The target is a LysR-family helix-turn-helix regulatory protein from Pseudacidovorax, and the sequence used here may cover just one domain of it. Its binding site is a mostly helical surface, with a few loop residues, that mixes hydrophobic and charged side chains.

Target sequence: MIQGISLRHLRFFMAVARAASIRRAAEQLPTDASNLSRAIRELEYRLGDVALFDRRRRPIRLTPAGSALADRGRELEEHFVRVVQQMSRSQPDAAPHDAQGRGR

Starting minibinder, 83 residues: MNFLVLIAIIAINHATDFAGDHDLGEFSGDIQDLQDEISDISDRAGEDPEKASREARKVMEKAMKLVEIMVPAYHAAIAAAHN

Every structure and every change in binding described here was computed, not measured. At the start, the binder's first helix lay against target residues including Ile5, Leu47, Leu69 and Leu76, while its third helix followed the target from Glu75 to Met87. Each variant was made from the best design so far, the incumbent, and compared with it.

## Variant 1: H14N + V71E

What H14N + V71E produced was weaker predicted binding. The binder's His14 had rested against target Leu7 and Phe80, and its Val71 against target Met87. Both new side chains only grazed these partners. A smaller polar group and a charge probably suited such hydrophobic patches poorly, though neither replacement was tested alone.

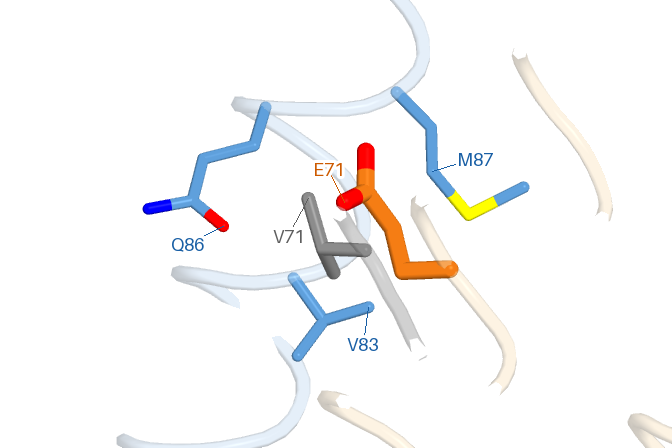
V71E beside target Val83, Gln86 and Met87, with the old side chain in gray, the new one in orange and target residues in blue. Throughout, dashed lines are the polar contacts of just the one model drawn; the text goes by what most predictions agree on, which may be fewer bonds.

## Variant 2: F3I

According to the structural model, F3I increased binding. Like the phenylalanine, the binder's Ile3 sat against target Ala65, Ala68 and Leu69, but it gave up Leu47. The binder shifted, and its distant His75 gained a hydrogen bond to the backbone of target Met87. A more compact hydrophobic residue may have let the helices settle better. This variant became the incumbent.

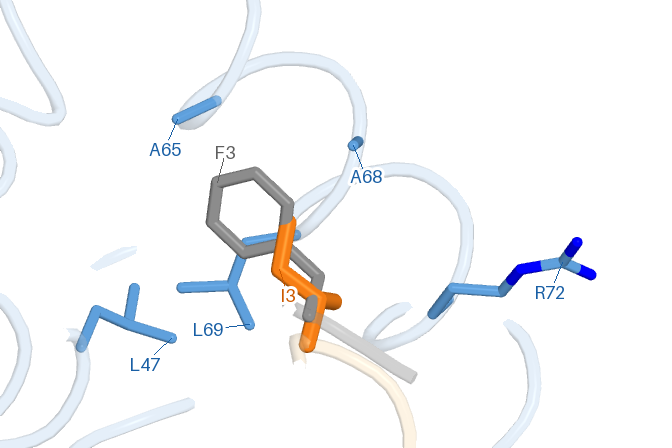
F3I among target Leu47, Ala65, Ala68, Leu69 and Arg72.

## Variant 3: H82K

With H82K applied, predicted binding was maintained. Near the end of the binder's third helix, neither histidine nor lysine made lasting contact with the target. The replacement was not kept.

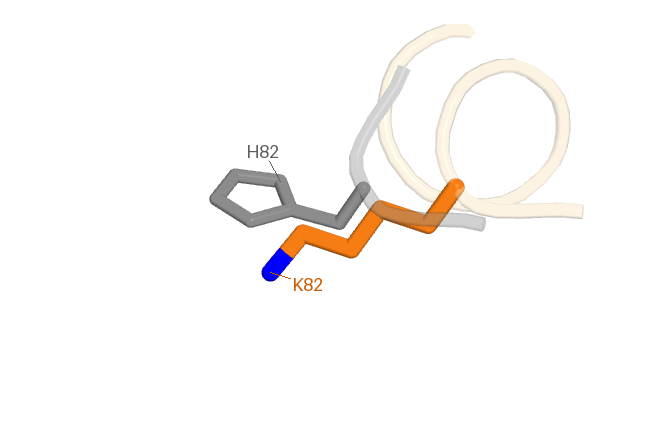
H82K, with the old binder overlaid on the new pose and no target residue near enough to draw.

## Variant 4: I3V + A77Y

The computed consequence of I3V + A77Y was no real difference. The binder's Val3 still reached target Ala68 and Leu69, though not Ala65, and binder position 77 had no stable partner before or after. Valine seemed an adequate stand-in, but the incumbent stayed.

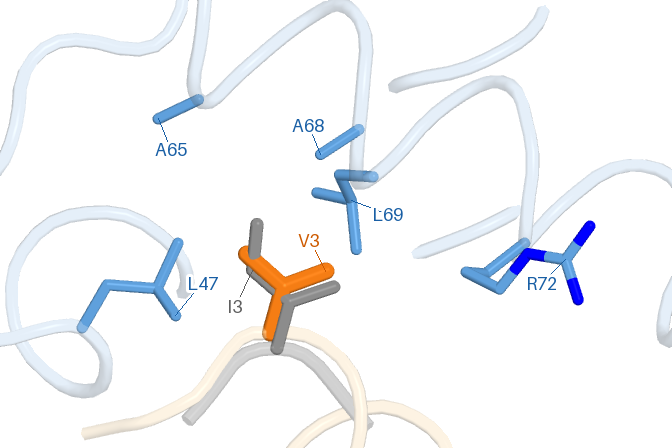
I3V with target Leu47, Ala65, Ala68, Leu69 and Arg72.

## Variant 5: A76M

A76M produced essentially unaltered binding in the prediction. Although the binder shifted, the longer side chain on its third helix found no more of a foothold than alanine had, and it was not retained.

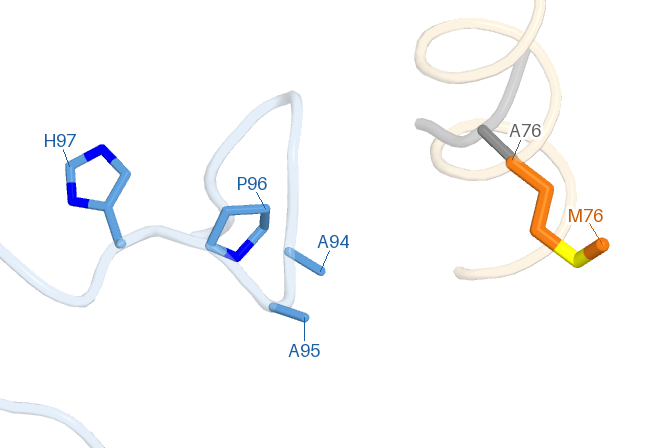
A76M near target Ala94, Ala95, Pro96 and His97.

## Variant 6: I10R

According to the model, I10R decreased binding sharply. In the binder's first helix, Ile10 had nestled against target Ile5, Ser6 and Leu7. With arginine there, the binder could not be placed reliably, so its new contacts are unknown. Burying a charge in a largely hydrophobic spot was the likely problem.

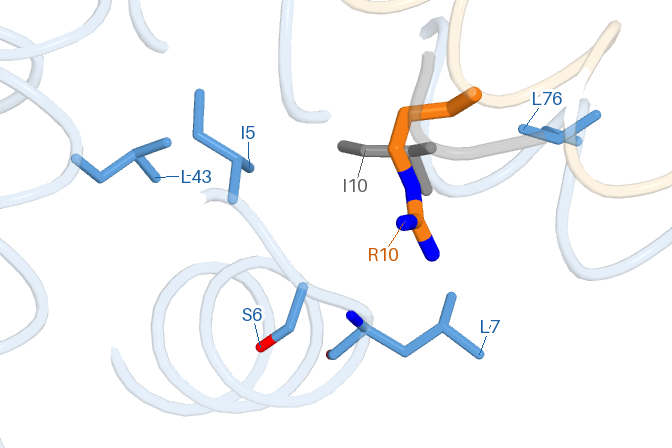
I10R with target Ile5, Ser6, Leu7, Leu43 and Leu76.

## Variant 7: H75T

With H75T in place, modelled binding held steady. The binder's His75 had touched target Met87, Gln91 and Pro92 and hydrogen-bonded to the Met87 backbone, whereas threonine merely brushed target Ser90. Those contacts at the edge of the site appeared dispensable. The incumbent kept its histidine.

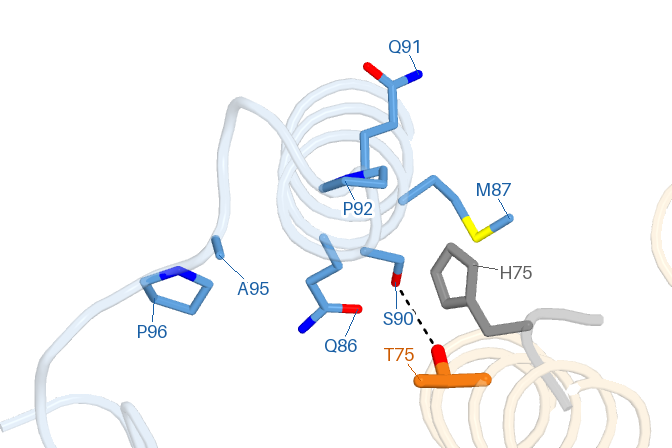
H75T beside target Met87, Ser90, Gln91 and Pro92.

## Variant 8: V67W

For V67W, the predicted effect on binding was a loss. Tryptophan met the same target residues as valine, Phe80 and Val83, but the binder moved, and its Phe18, Tyr74 and His75 lost interactions with target Met87. The large ring on the third helix may have levered that end of the interface away.

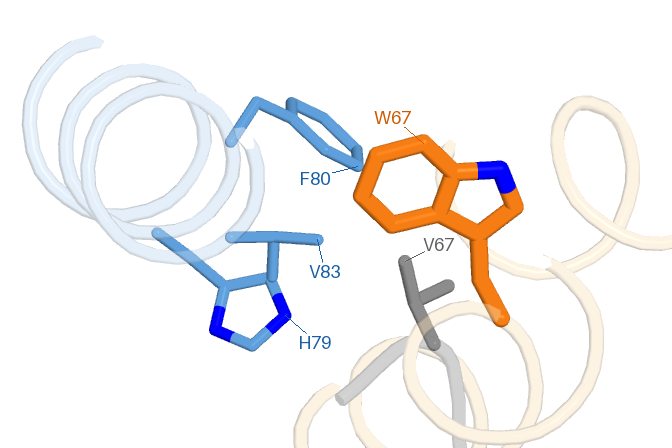
V67W against target His79, Phe80 and Val83.

## Variant 9: I7F

What I7F produced was much weaker predicted binding. The binder's Ile7 had lain against target Leu10, Leu69 and Arg72, and phenylalanine added Gly73 and Leu76 to these. However, the pose changed, and binder Ala11 and Val67 came away from target Leu76 and Phe80, respectively. The ring probably touched more of the target at the expense of the overall fit.

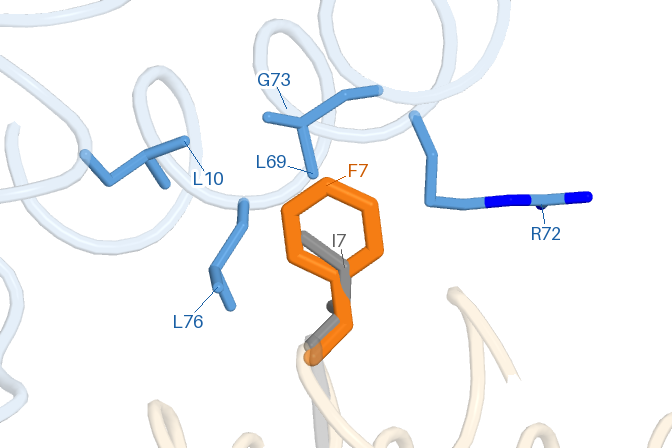
I7F among target Leu10, Leu69, Arg72, Gly73 and Leu76.

## Variant 10: A76I

The model indicated that A76I left binding unaffected. Like alanine and methionine at this binder position, isoleucine formed no persistent contact, so its extra hydrophobic surface apparently went unused. It was not kept.

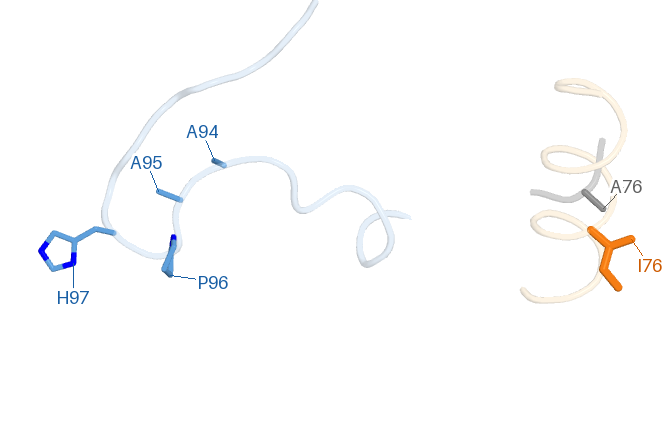
A76I near target Ala94, Ala95, Pro96 and His97.

## Variant 11: I78P

With I78P applied, binding was predicted to stay about the same. The binder's Ile78 had only skimmed target Ala94, and proline had no regular partner. Proline usually disrupts helices, but this one probably lay too near the chain's end to matter. The incumbent stood.

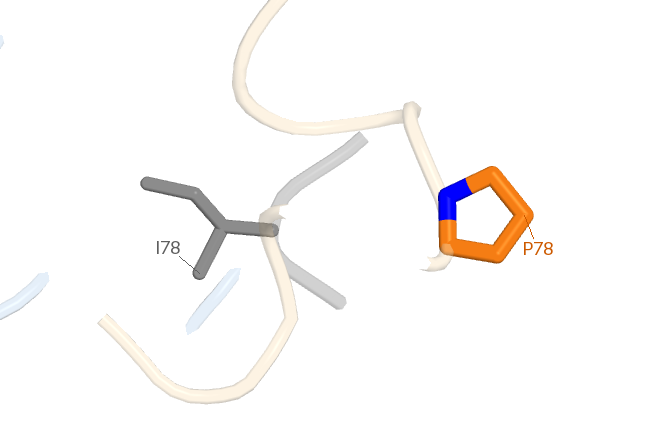
I78P, with the old binder overlaid on the new pose and no target residue within drawing range.

## Variant 12: E68D

The computed consequence of E68D was a large gain in binding. On the binder's third helix, glutamate and aspartate both leaned on target His79 and hydrogen-bonded to it, so the local contacts alone do not explain the gain. The binder did shift: its Leu6, Phe18 and Val67 picked up target Ile5, Val83 and His79, respectively, while some other contacts lapsed. The shorter side chain may have held the same bond in a better overall pose. E68D joined F3I in the incumbent.

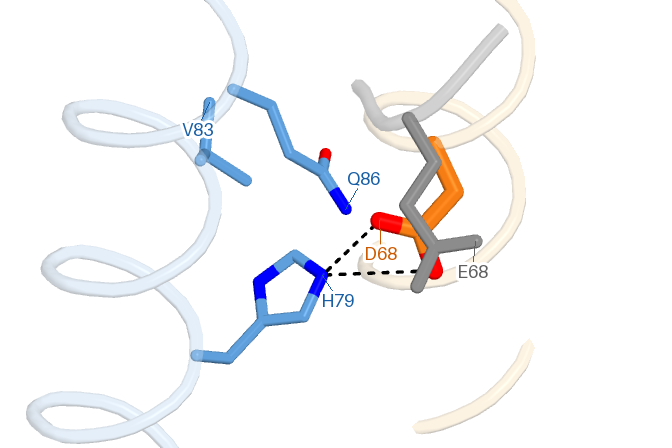
E68D beside target His79, Val83 and Gln86.

## Variant 13: I7Y + V71A

I7Y + V71A produced far weaker binding in the prediction. Binder Ile7 had contacted target Leu69 and Arg72, and binder Val71 had covered target Met87, but the variant had no dependable pose to compare. An oversized ring at position 7 would fit with the I7F result, although trimming Val71 may also have contributed.

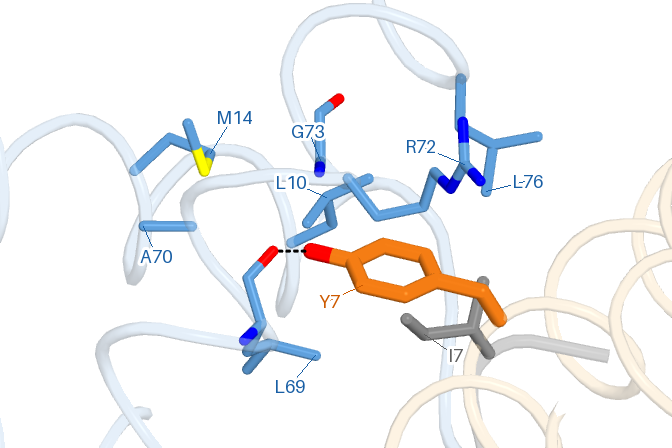
I7Y among target Leu10, Leu69, Arg72, Gly73 and Leu76.

## Variant 14: L6W + H22L

According to the model, L6W + H22L greatly decreased binding. At binder position 6, tryptophan kept target Leu47 but traded Ile5 for Ile2, and the binder's Met1 lost a backbone hydrogen bond to target Arg46. Binder Leu22 touched target Met87 just as histidine had. Crowding by tryptophan is plausible, but the two replacements were not separated.

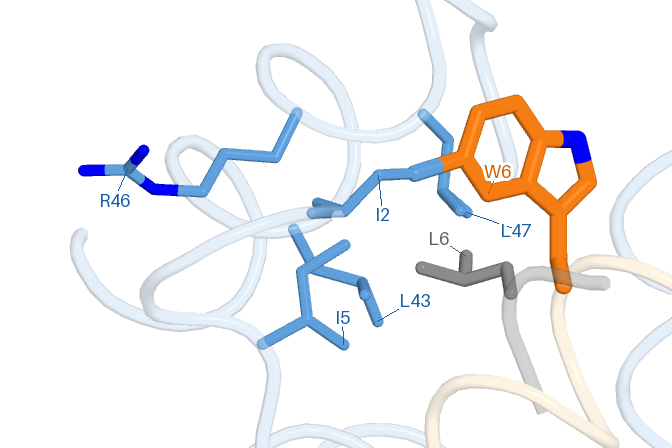
L6W with target Ile2, Ile5, Leu43, Arg46 and Leu47.

## Variant 15: I10M + E61R

With I10M + E61R applied, predicted binding was enhanced. The binder's Glu61 had sat near the like-charged target Glu75, and arginine turned that pairing into a salt bridge, with binder Met60 also settling against Glu75. The binder's Met10 kept target Ile5, Ser6 and Leu10 while exchanging Leu7 and Leu76 for Leu43. Better charge pairing, a more adaptable hydrophobic side chain, or both could have helped. The two replacements entered the incumbent together.

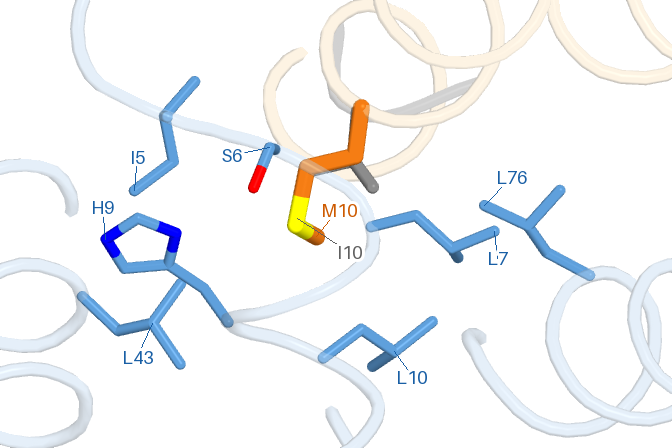
I10M among target Ile5, Ser6, Leu7, Leu10, Leu43 and Leu76.

## Variant 16: E26Q

For E26Q, the modelled effect on binding was negligible. This position lies on the binder's second helix, where neither the acid nor the amide engaged the target steadily. The replacement was not kept.

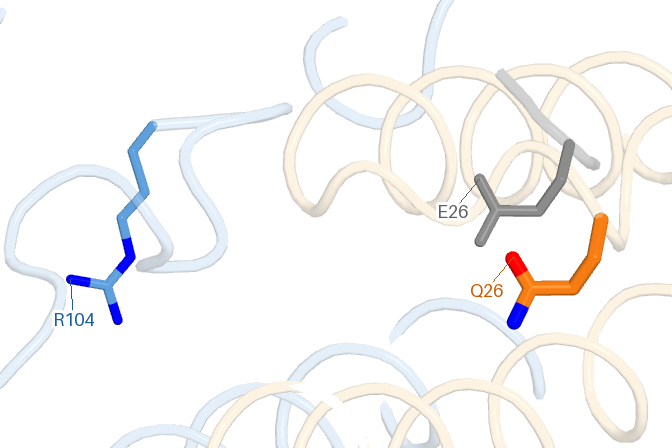
E26Q shown with target Arg104.

## Variant 17: I9Y

What I9Y produced was much the same predicted binding. The binder's Ile9 had touched target Ile2, and tyrosine reached target Met1 as well. The loop that begins the target chain seemed to have room for a ring without rewarding it, and the incumbent remained.

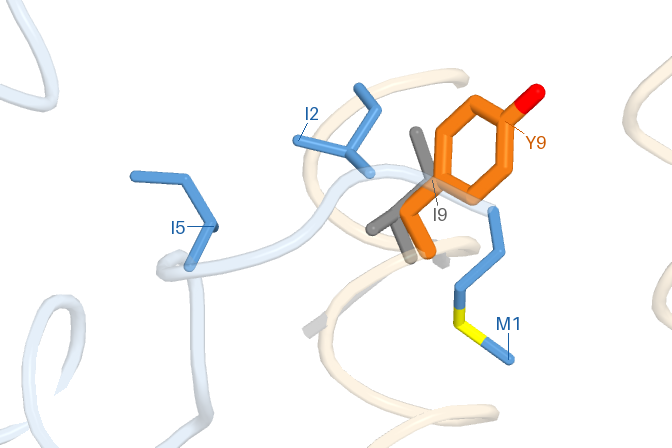
I9Y beside target Met1, Ile2 and Ile5.

## Variant 18: D30E

According to the model, D30E left binding about where it was. Neither acid at this position on the binder's second helix held a contact with the target, and the replacement was not carried forward.

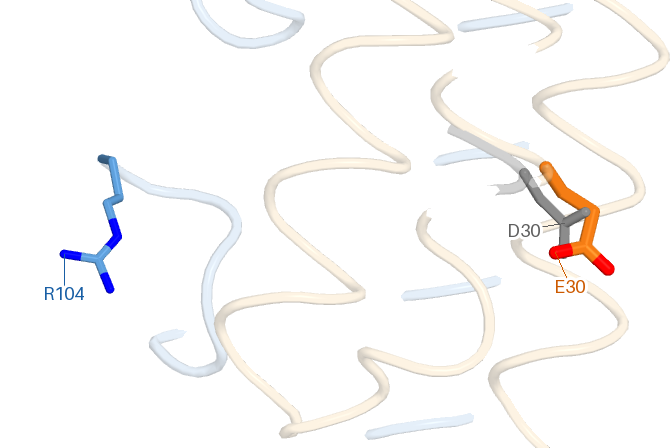
D30E shown with target Arg104.

## The overall best design

The best design was variant 15, carrying F3I + I10M + E61R + E68D. Its predicted binding was far better than the starting design's, and its interface was modelled with confidence.

Final sequence: MNILVLIAIMAINHATDFAGDHDLGEFSGDIQDLQDEISDISDRAGEDPEKASREARKVMRKAMKLVDIMVPAYHAAIAAAHN

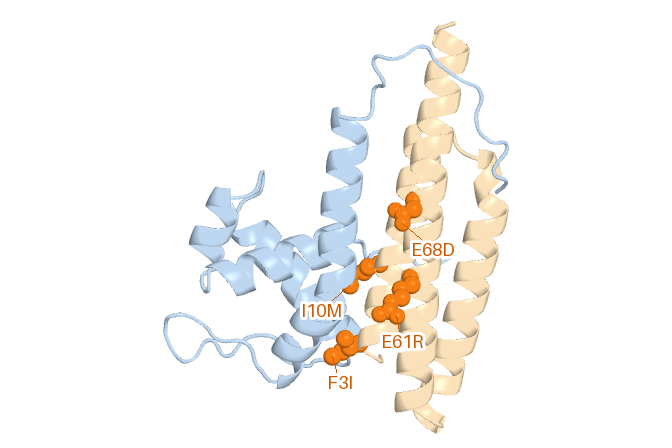
The whole final complex, with the target in pale blue, the binder in pale orange and side chains that differ from the start as orange spheres.

## What this target wants from a binder

The predictions favor a first helix with hydrophobic, non-aromatic side chains at binder positions 3, 6, 7 and 10, facing the target surface around Ile5, Leu47, Leu69 and Leu76. Isoleucine or valine suited position 3, leucine position 6, isoleucine position 7, and isoleucine or methionine position 10. Further along, the best design kept His14 against target Leu7 and Phe80, and Phe18 against target Val83 and Met87.

On the binder's third helix, they favor Asp68 hydrogen-bonded to target His79, with compact valines at positions 67 and 71 against target Val83 and Met87. Binder Arg61 opposite target Glu75 also looks favorable, though it was only tested together with Met10. Replacements on the second helix, or from position 75 onward, made little predicted difference.

The predictions argue against aromatic rings at binder position 7, arginine at position 10 and tryptophan at position 67. Paired replacements also cast doubt on tryptophan at 6, asparagine at 14 and glutamate at 71. Across the middle of this site, the model prefers side chains that fit snugly over bulkier ones.